The target is a thiol-disulfide isomerase/thioredoxin from Bacillaceae: MELKKVTLEEAKEGIEQKRLYFLYLYGTNCSVCHALLPQVEDVLKDFPQITREKLNVHEIPEAAGAFSVFTIPVLLLYVNGKESIREARFVNIESFRSSLNRIVTLLD

The starting binder is an antibody Fv, with heavy and light variable domains: VH: QVQLVQSGAEVKKPGASVKVSCKASGYTDTDFAIHWVRQAPGQGLEWVGWISAEFGLIFYAQKFRGRVTMTRDTSISTAYMELSRLRSDDTAVYYCARLEIIDNNVILEYWGRGTLVTVSS VL: QAVLTQPPSVSGAPGQRVTISCTGSSSNSFRRLKVHWYQQLPGTAPKLLIYGNNLRPSGVPDRFSGSKSGTSASLAITGLQAEDEADYYCQSKIRRQFTWVFGGGTQLTVL

Folding the sequences together gives this model.
């Protein structure tokens, strides 16, 4: 399933309200982001309990400060509003899959 | 083999705070979640909360929210539980236990020996 | 709410079979939860006895077994021995709160 594109306010609301919330932080002309996104979407298919959204930090520059973003892409998982997973720049997709599996198992 | 070494017994007055430590030793080459479980004299096990340094997660039983703080110092493989505004019914043995995952089951495999906290006036 | 109810005590003679029940107060969510069992010998920390409803960790004798059906879980001990005299706790999760709960405990006496 494709990730829904959100505003900064929508992302903050998702972090506050959802028990498991994933945010993909990307930019318009980021070839690494475009190449990685399908792989992230594929991993998340195995985790339907995780709400998943994306935010373009080039369109919303203040999001870089809000999420401590100094490189892109950034993959964030929040659990009850707490940042629990952060992967940035050279993301190892199998490491990300492993982290999601561990954290979902711990919480289930 | 993992061993959990807890700090020694404490005697406190009502209204004080206590901070119990739990140091992991042995084969601890990965981060781990630590649970705290207490047992009042002659009573059953009562879950207090858990902390994971790997994921930065902390969860407390509702009964203890506002009075308990769990922290970790990963540089010395030590977890802490601090309980404030102590009451006499907080008198208990406080165990730390390390979470393990076996066949997608989350269980408490390794337990400390417990720390007796006595709260008396 | 998520409360695990155990009988306060059970007893049996050596060689007999005893069972200890663990019943969830919220039957709908309990059906999907895994139940784990811990043994606590006098003066010691608890020890994992059964996990995932019915699985034995290495070193636990096969005379200990677990089962789960609907809203109730059960620990069975066959060939009861004096050394089985201990407290037994079931444990599960409060799934949506990411928190844990223990049953009230059952004191097993070997007569």
């Amino acid at each position: 399933m494709e990730l829904k594109k959100v505003t900064l306010e929508e992302a903050k609301e998702g972090i506050e309200q959802k028990r498991l919330y994933f945010l993909y932080l990307y930019g318009t002309n980021c070839s690494v982001c475009h190449a990685l996104l399908p792989q992230v979407e594929d991993v998340l298919k195995d985790f339907p309990q995780i709400t998943r959204e994306k935010l373009n930090v080039h369109e919303i520059p203040e999001a870089a400060g809000a999420f401590s973003v100094f490189t892109i892409p950034v993959l964030l998982l929040y659990v009850n509003g707490k940042e629990s997973i952060r992967e940035a720049r050279f993301v190892n997709i199998e490491s990300f899959r492993s982290s999601l599996n561990r954290i979902v198992t711990l919480l289930d | 083999q993992v061993q959990l070494v807890q700090s020694g017994a404490e005697v406190k007055k009502p209204g004080a705070s206590v901070k119990v430590s739990c140091k992991a030793s042995g084969y601890t080459d990965t981060d781990f979640a630590i649970h705290w479980v207490r047992q009042a004299p002659g009573q059953g096990l009562e879950w207090v909360g858990w902390i994971s340094a790997e994921f930065g997660l902390i969860f407390y039983a509702q009964k203890f929210r506002g009075r308990v703080t769990m922290t970790r110092d990963t540089s010395i493989s030590t977890a802490y539980m601090e309980l404030s505004r102590l009451r006499s019914d907080d008198t208990a043995v406080y165990y730390c236990a390390r979470l393990e995952i076996i066949d997608n089951n989350v269980i408490l495999e390794y337990w400390g020996r417990g720390t007796l906290v006595t709260v008396s006036s | 709410q998520a409360v695990l109810t155990q009988p306060p005590s059970v007893s049996g003679a050596p060689g007999q079979r005893v069972t200890i029940s663990c019943t969830g107060s919220s039957s709908n969510s309990f059906r999907r939860l895994k139940v784990h069992w811990y043994q606590q010998l006098p003066g010691t920390a608890p020890k994992l006895l059964i996990y995932g409803n019915n699985l034995r960790p290495s070193g636990v004798p096969d005379r200990f077994s677990g089962s789960k059906s609907g809203t109730s879980a059960s620990l069975a001990i066959t060939g009861l021995q004096a050394e089985d005299e201990a407290d037994y706790y079931c444990q599960s999760k409060i799934r949506r709160q990411f928190t844990w709960v223990f049953g009230g405990g059952t004191q097993l006496t070997v007569l």

Binder residues carry the prefix H: or L: for their chain, and target residues have none. Numbering runs sequentially along each chain, without an antibody scheme.

The site combines a helix near the target's C-terminus (S99, R102, I103, T105, L106, L107), strand residues including V79, K82, S84 and I85, and the loop residues R19, N80 and D108. Each step compares a variant with the working design, the best one so far. All structures and outcomes here are computed, and none has been measured.

## Step 1: L:K93S

What happens when lysine gives way to serine in CDR-L3?

Prediction: L:K93S is predicted to impair binding. The lysine lies against D108 and hydrogen-bonds to its backbone. Serine may be too short to do that job in this setting, but the variant cannot be placed reliably on the target. The starting design stays.

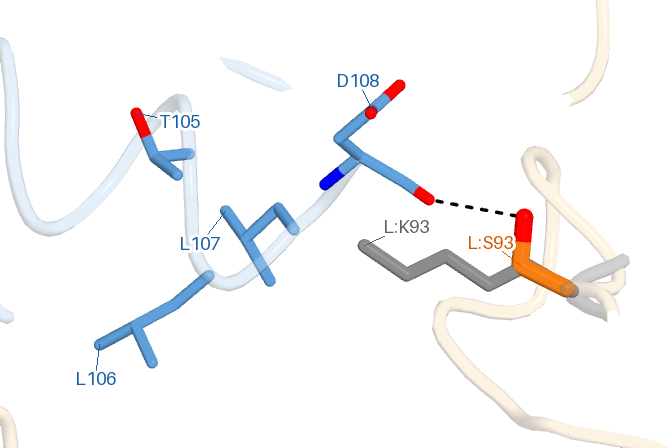
L:K93S is shown near T105 to D108, with the old side chain in gray, the new one in orange and target residues in blue. In every panel, a dashed line is a polar contact in that particular model; a bond that most other predictions lack is treated as absent in the text.

## Step 2: H:F32D

How does aspartate compare with phenylalanine in CDR-H1?

Prediction: The modelled interface improves, and H:F32D enters the working design. Neither the aromatic ring nor the small acid makes steady contact with the target, so the contacts do not explain the gain.

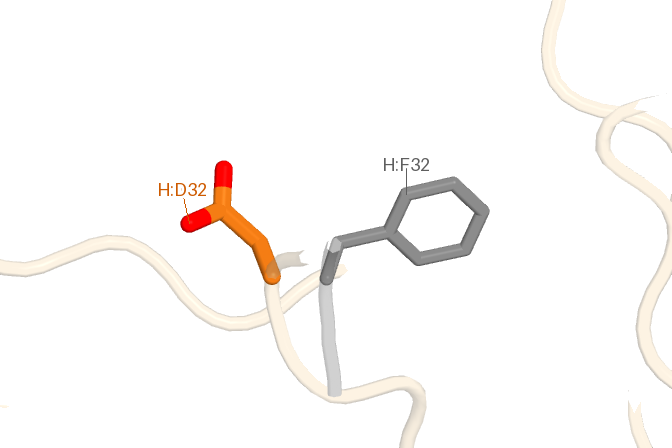
H:F32D is shown with no target residue close enough to draw.

## Step 3: H:F55I and H:N104H

What comes of isoleucine in CDR-H2 together with histidine in CDR-H3?

Prediction: The pair underperforms badly in silico and is dropped. H:F55 nestles among S84, I85, R102, I103 and L106, with a backbone hydrogen bond to S84, while H:N104 only grazes T105. The variant has no dependable pose. Losing the broad ring is the likelier cause, though the substitutions are not separated.

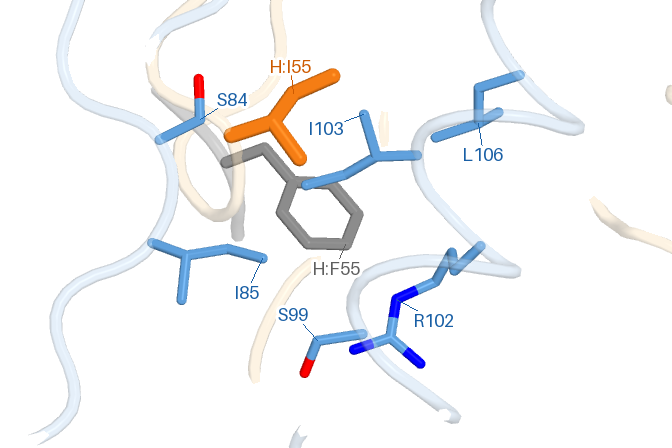
H:F55I is shown among S84, I85, S99, R102, I103 and L106.

## Step 4: H:L99M and L:K93V

How do methionine in CDR-H3 and valine in CDR-L3 fare?

Prediction: Predicted binding is sharply reduced, and neither is kept. In the working design, H:L99 rests on L106 and L:K93 bonds to the backbone of D108. Methionine is more flexible than leucine, and valine's side chain cannot hydrogen-bond. Either could matter, but the new complex is too uncertain to tell.

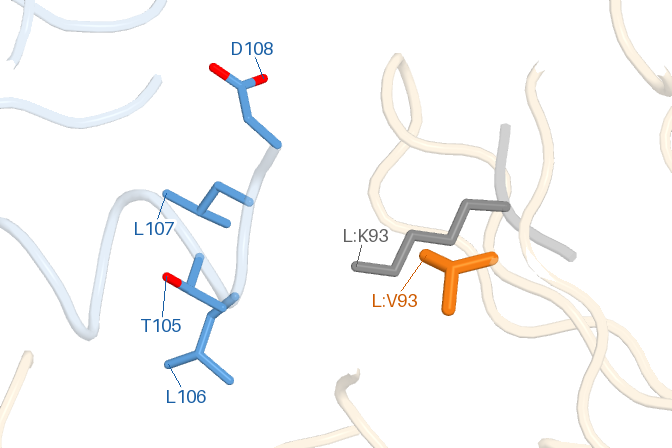
L:K93V is shown beside T105, L106, L107 and D108.

## Step 5: L:R95S and L:F98Y

What if CDR-L3 trades an arginine for serine and a phenylalanine for tyrosine?

Prediction: Predicted binding is essentially unchanged, so the working design stands. L:R95, salt-bridged to D108 at the start, hardly reaches it in the current model, and serine makes no lasting contact. At L:98, tyrosine keeps the packing against L107 but loses that against R19. The lost contacts may count for little here, or the two effects may offset.

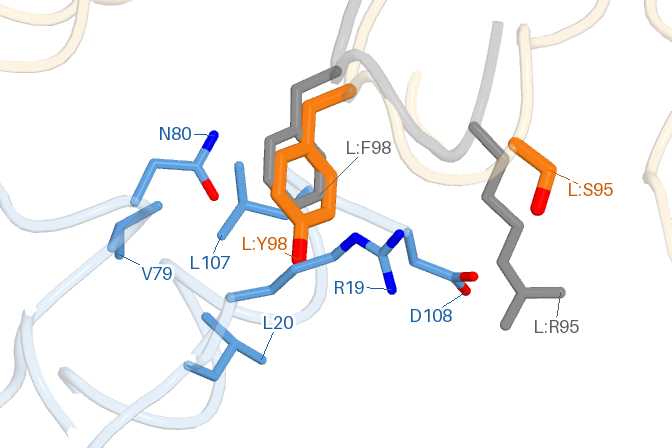
L:R95S and L:F98Y are shown with R19, V79, N80, L107 and D108.

## Step 6: H:V106A and L:Q97T

What do smaller side chains in CDR-H3 and CDR-L3 bring?

Prediction: Predicted affinity is higher, and both substitutions carry forward. Their own contacts hardly change: alanine sits against T105 as valine does, and threonine, like glutamine, just brushes R19. Nearby, H:I101 gains packing with R102, L:F98 reaches V79, and L:R95 forms a backbone hydrogen bond to R19. The loops may be settling closer, though neither substitution can take sole credit.

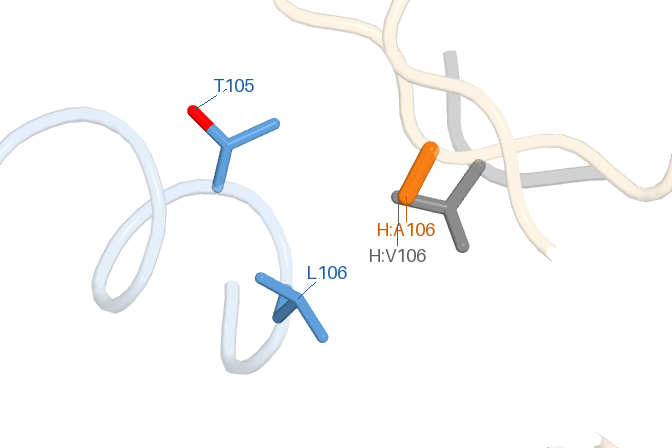
H:V106A is shown next to the target's T105 and L106.

## Step 7: L:K93S

How does serine at L:93 behave in the current working design?

Prediction: This time L:K93S outperforms in silico and is kept. The lysine it replaces still lies against D108, but now bonds to the backbone of T105. Serine hydrogen-bonds to the backbone of D108. The reversal from step 1 suggests that the intervening substitutions put a short polar side chain within reach of that backbone.

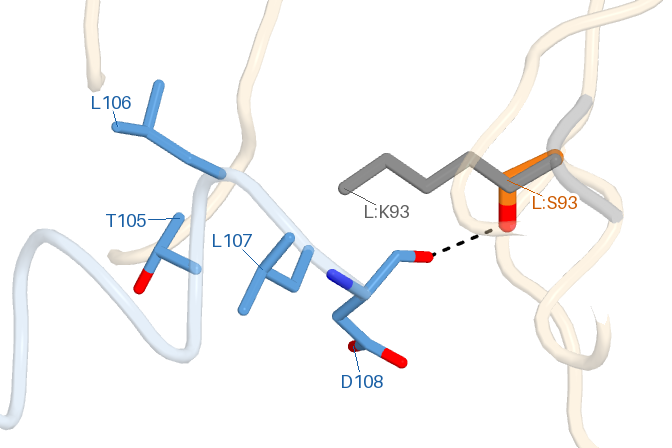
L:K93S is shown alongside T105, L106, L107 and D108.

## Step 8: H:G56V and H:F59W

What is the effect of two larger residues in CDR-H2?

Prediction: The modelled interface deteriorates severely, and both are set aside. H:G56 makes a backbone hydrogen bond to K82, and H:F59 leans on L107. No trustworthy pose emerges for the variant. Branched valine may distort the loop backbone, or tryptophan may crowd L107.

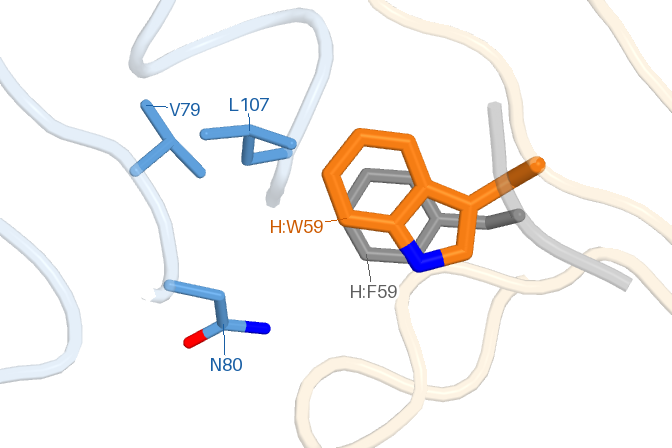
H:F59W is shown with V79, N80 and L107.

## Step 9: H:G56N and L:F98Y

What about asparagine in CDR-H2, paired with tyrosine in CDR-L3?

Prediction: Together they are predicted to improve binding, and both join the working design. Asparagine preserves glycine's backbone bond to K82 and adds packing against it. Tyrosine meets R19, V79, N80 and L107 just as phenylalanine does. Elsewhere, a hydrogen bond from H:N104 to N101 is lost. Asparagine tolerates many of glycine's backbone shapes, making it a plausible contributor, but its effect is not isolated.

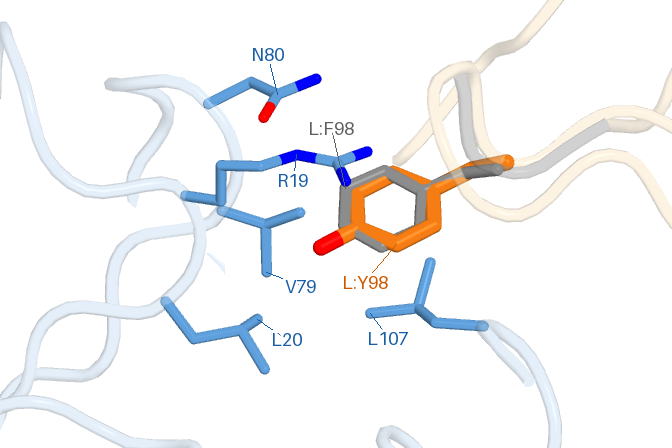
L:F98Y is shown among R19, L20, V79, N80 and L107.

## Step 10: H:F55Y and L:R96Y

How does the design respond to a new tyrosine in both CDR-H2 and CDR-L3?

Prediction: Predicted affinity is much lower, and the pair is rejected. H:Y55 gains a hydrogen bond to R102 but loses contact with S99. L:Y96 packs against R19 in place of arginine's backbone bond to it. The backbone bonds from H:N56 to K82 and L:R95 to R19 also disappear, as does the salt bridge from L:R95 to D108, suggesting a wider disturbance.

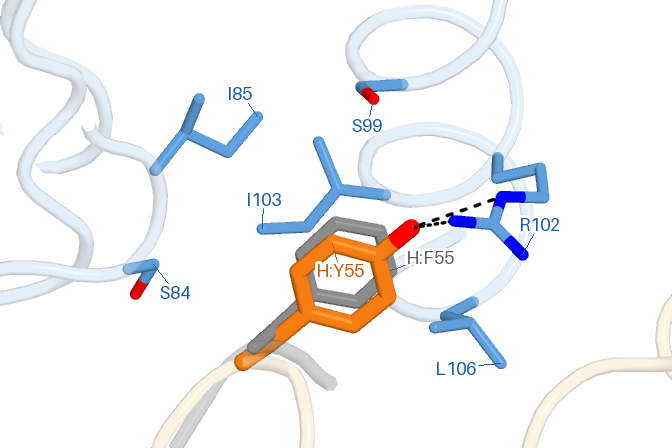
H:F55Y is shown with S84, I85, S99, R102, I103 and L106.

## Step 11: H:N56E

What does a negative charge do at this CDR-H2 position?

Prediction: H:N56E reduces predicted binding, so asparagine stays. Glutamate forms a salt bridge with K82, but gives up asparagine's backbone hydrogen bond and packing there. A charge pair pays a price for shedding water, and this one seems worth less than the close fit it replaces.

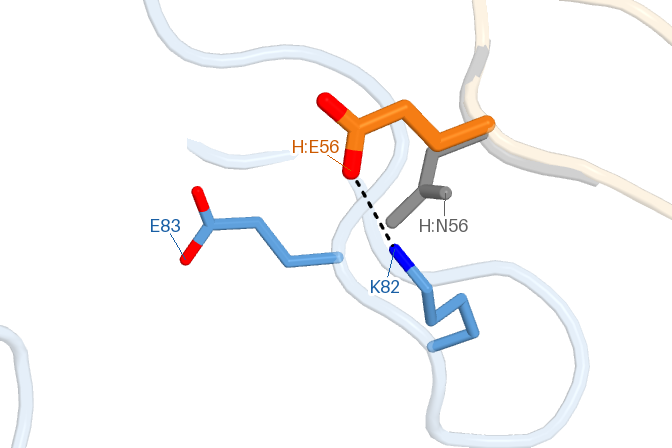
H:N56E is shown beside K82 and E83.

## Step 12: H:F55Y

How does tyrosine at H:55 fare on its own?

Prediction: H:F55Y is predicted to impair binding greatly, and phenylalanine remains. Tyrosine retains the backbone bond to S84 and contacts with I85, R102, I103 and L106, but no longer packs against S84 or S99. A regained bond from H:N104 to N101 does not compensate. The pocket appears to accommodate the added hydroxyl poorly, which could also explain step 10.

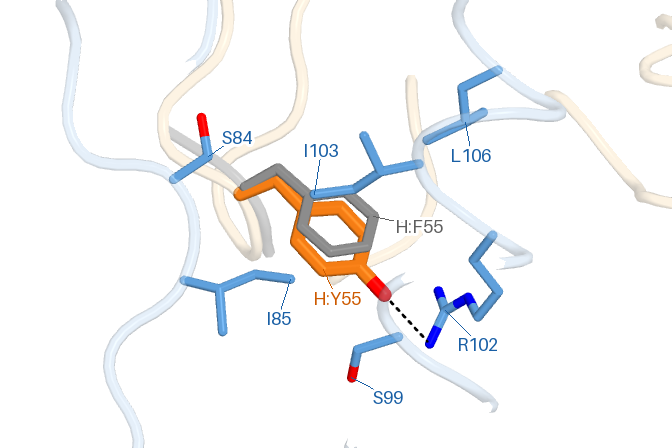
H:F55Y is shown amid S84, I85, S99, R102, I103 and L106.

## Step 13: H:F55T

And threonine at the same position?

Prediction: H:F55T underperforms by a wide margin in silico and is discarded. Phenylalanine spans the strand at S84 and I85 and the helix from S99 to L106, whereas the variant finds no convincing placement. A small polar side chain probably cannot fill that space.

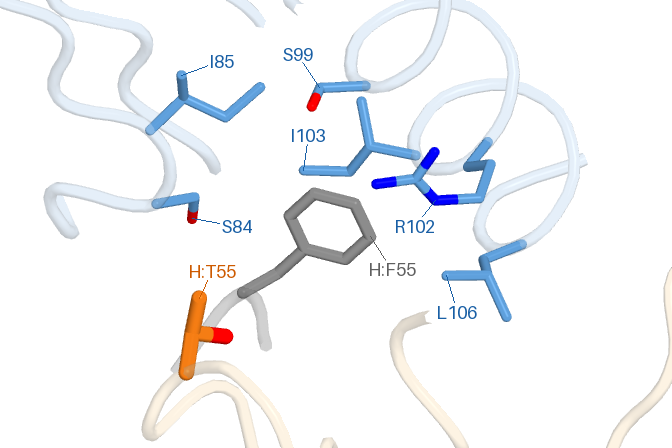
H:F55T, laid onto the earlier design's pose, is shown with S84, I85, S99, R102, I103 and L106.

## Step 14: L:R95Y

What follows when tyrosine replaces this CDR-L3 arginine?

Prediction: The modelled interface deteriorates markedly with L:R95Y, so arginine is retained. It provides a salt bridge to D108 and a backbone bond to R19, while tyrosine holds no steady contact. Neighbouring L:R96 also ends up against R19, bringing positive charges together. The contrast with step 5, where serine is tolerated alongside L:F98Y, may reflect how little the arginine engages the target in that earlier design.

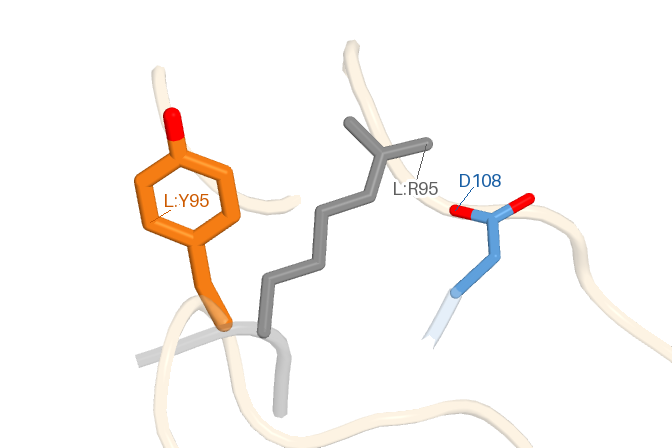
L:R95Y is shown near D108.

## Step 15: H:D32P

Does proline in CDR-H1 make a difference?

Prediction: H:D32P leaves predicted affinity about the same and is not adopted. Proline rests against L106, where aspartate has no consistent target contact. The extra packing brings no evident benefit, and the contacts do not show why.

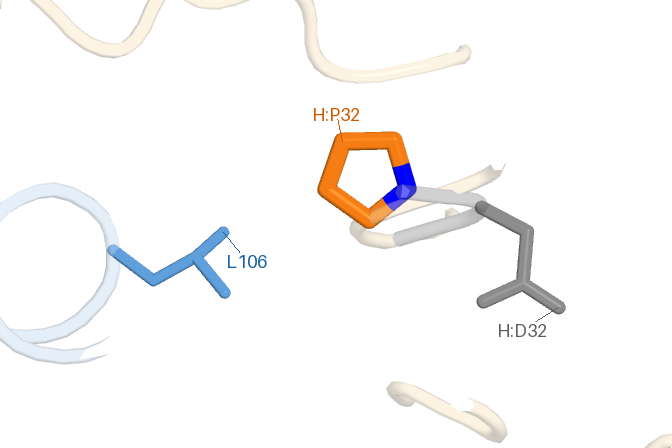
H:D32P is shown next to L106.

## Step 16: H:W50Y and H:N104Y

What results from tyrosines in CDR-H2 and CDR-H3?

Prediction: Predicted binding is greatly reduced, and neither carries forward. H:W50 covers L106 and L107, while H:N104 merely skims T105. The variant's pose is uncertain. A smaller ring at H:50 may cover the leucines less well, although added bulk at H:104 could also be responsible.

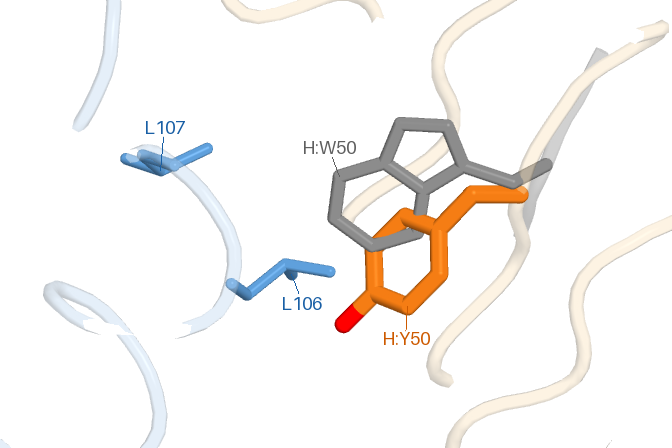
H:W50Y is shown beside L106 and L107.

## Step 17: H:N105L

How does leucine compare with asparagine in CDR-H3?

Prediction: With H:N105L, predicted binding is roughly unchanged, and the working design stays. Both residues make only glancing contact with T105, so a more hydrophobic side chain probably has little surface to bury here.

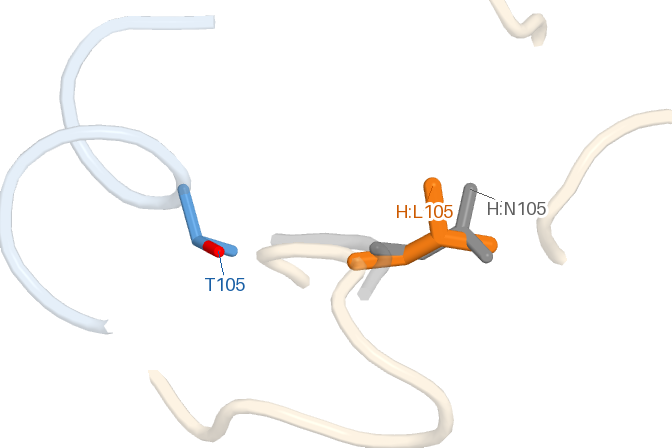
H:N105L is shown near the target's T105.

## What this target wants

The best design overall is the one from step 9: VH: QVQLVQSGAEVKKPGASVKVSCKASGYTDTDDAIHWVRQAPGQGLEWVGWISAEFNLIFYAQKFRGRVTMTRDTSISTAYMELSRLRSDDTAVYYCARLEIIDNNAILEYWGRGTLVTVSS VL: QAVLTQPPSVSGAPGQRVTISCTGSSSNSFRRLKVHWYQQLPGTAPKLLIYGNNLRPSGVPDRFSGSKSGTSASLAITGLQAEDEADYYCQSSIRRTYTWVFGGGTQLTVL

It carries H:F32D, H:G56N, H:V106A, L:K93S, L:Q97T and L:F98Y. It far outperforms the start in silico, and its interface is predicted with confidence.

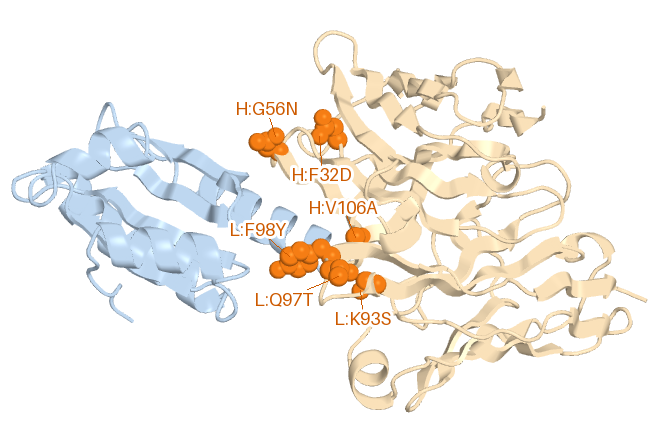
The final complex is shown with the target in pale blue, the binder in pale orange and side chains that differ from the start as orange spheres.

The predictions favor a hydrophobic centre built around phenylalanine at H:55, between the target's strand and helix. Around it, H:W50, H:F59 and H:L99 cover the L106 and L107 patch, H:L57 meets V79 and I103, and H:I101 lies against R102 and T105, though none of these is tested alone. An aromatic ring at L:98 extends the packing to R19 and N80.

Among the polar contacts, the favored design pairs H:E54 with R102 and L:R95 with D108, while L:R95 and L:R96 make backbone bonds to R19. Asparagine is preferred to glutamate at H:56, beside K82. Serine at L:93 is favored only once H:D32 and the smaller pair H:A106 and L:T97 are in place.

The predictions argue against tyrosine or threonine at H:55 and tyrosine at L:95. Paired substitutions that alter H:W50, H:F55, H:F59 or H:L99 also fare poorly. They favor preserving close packing and backbone hydrogen bonds over adding an isolated contact, and judging each substitution in the design that will carry it.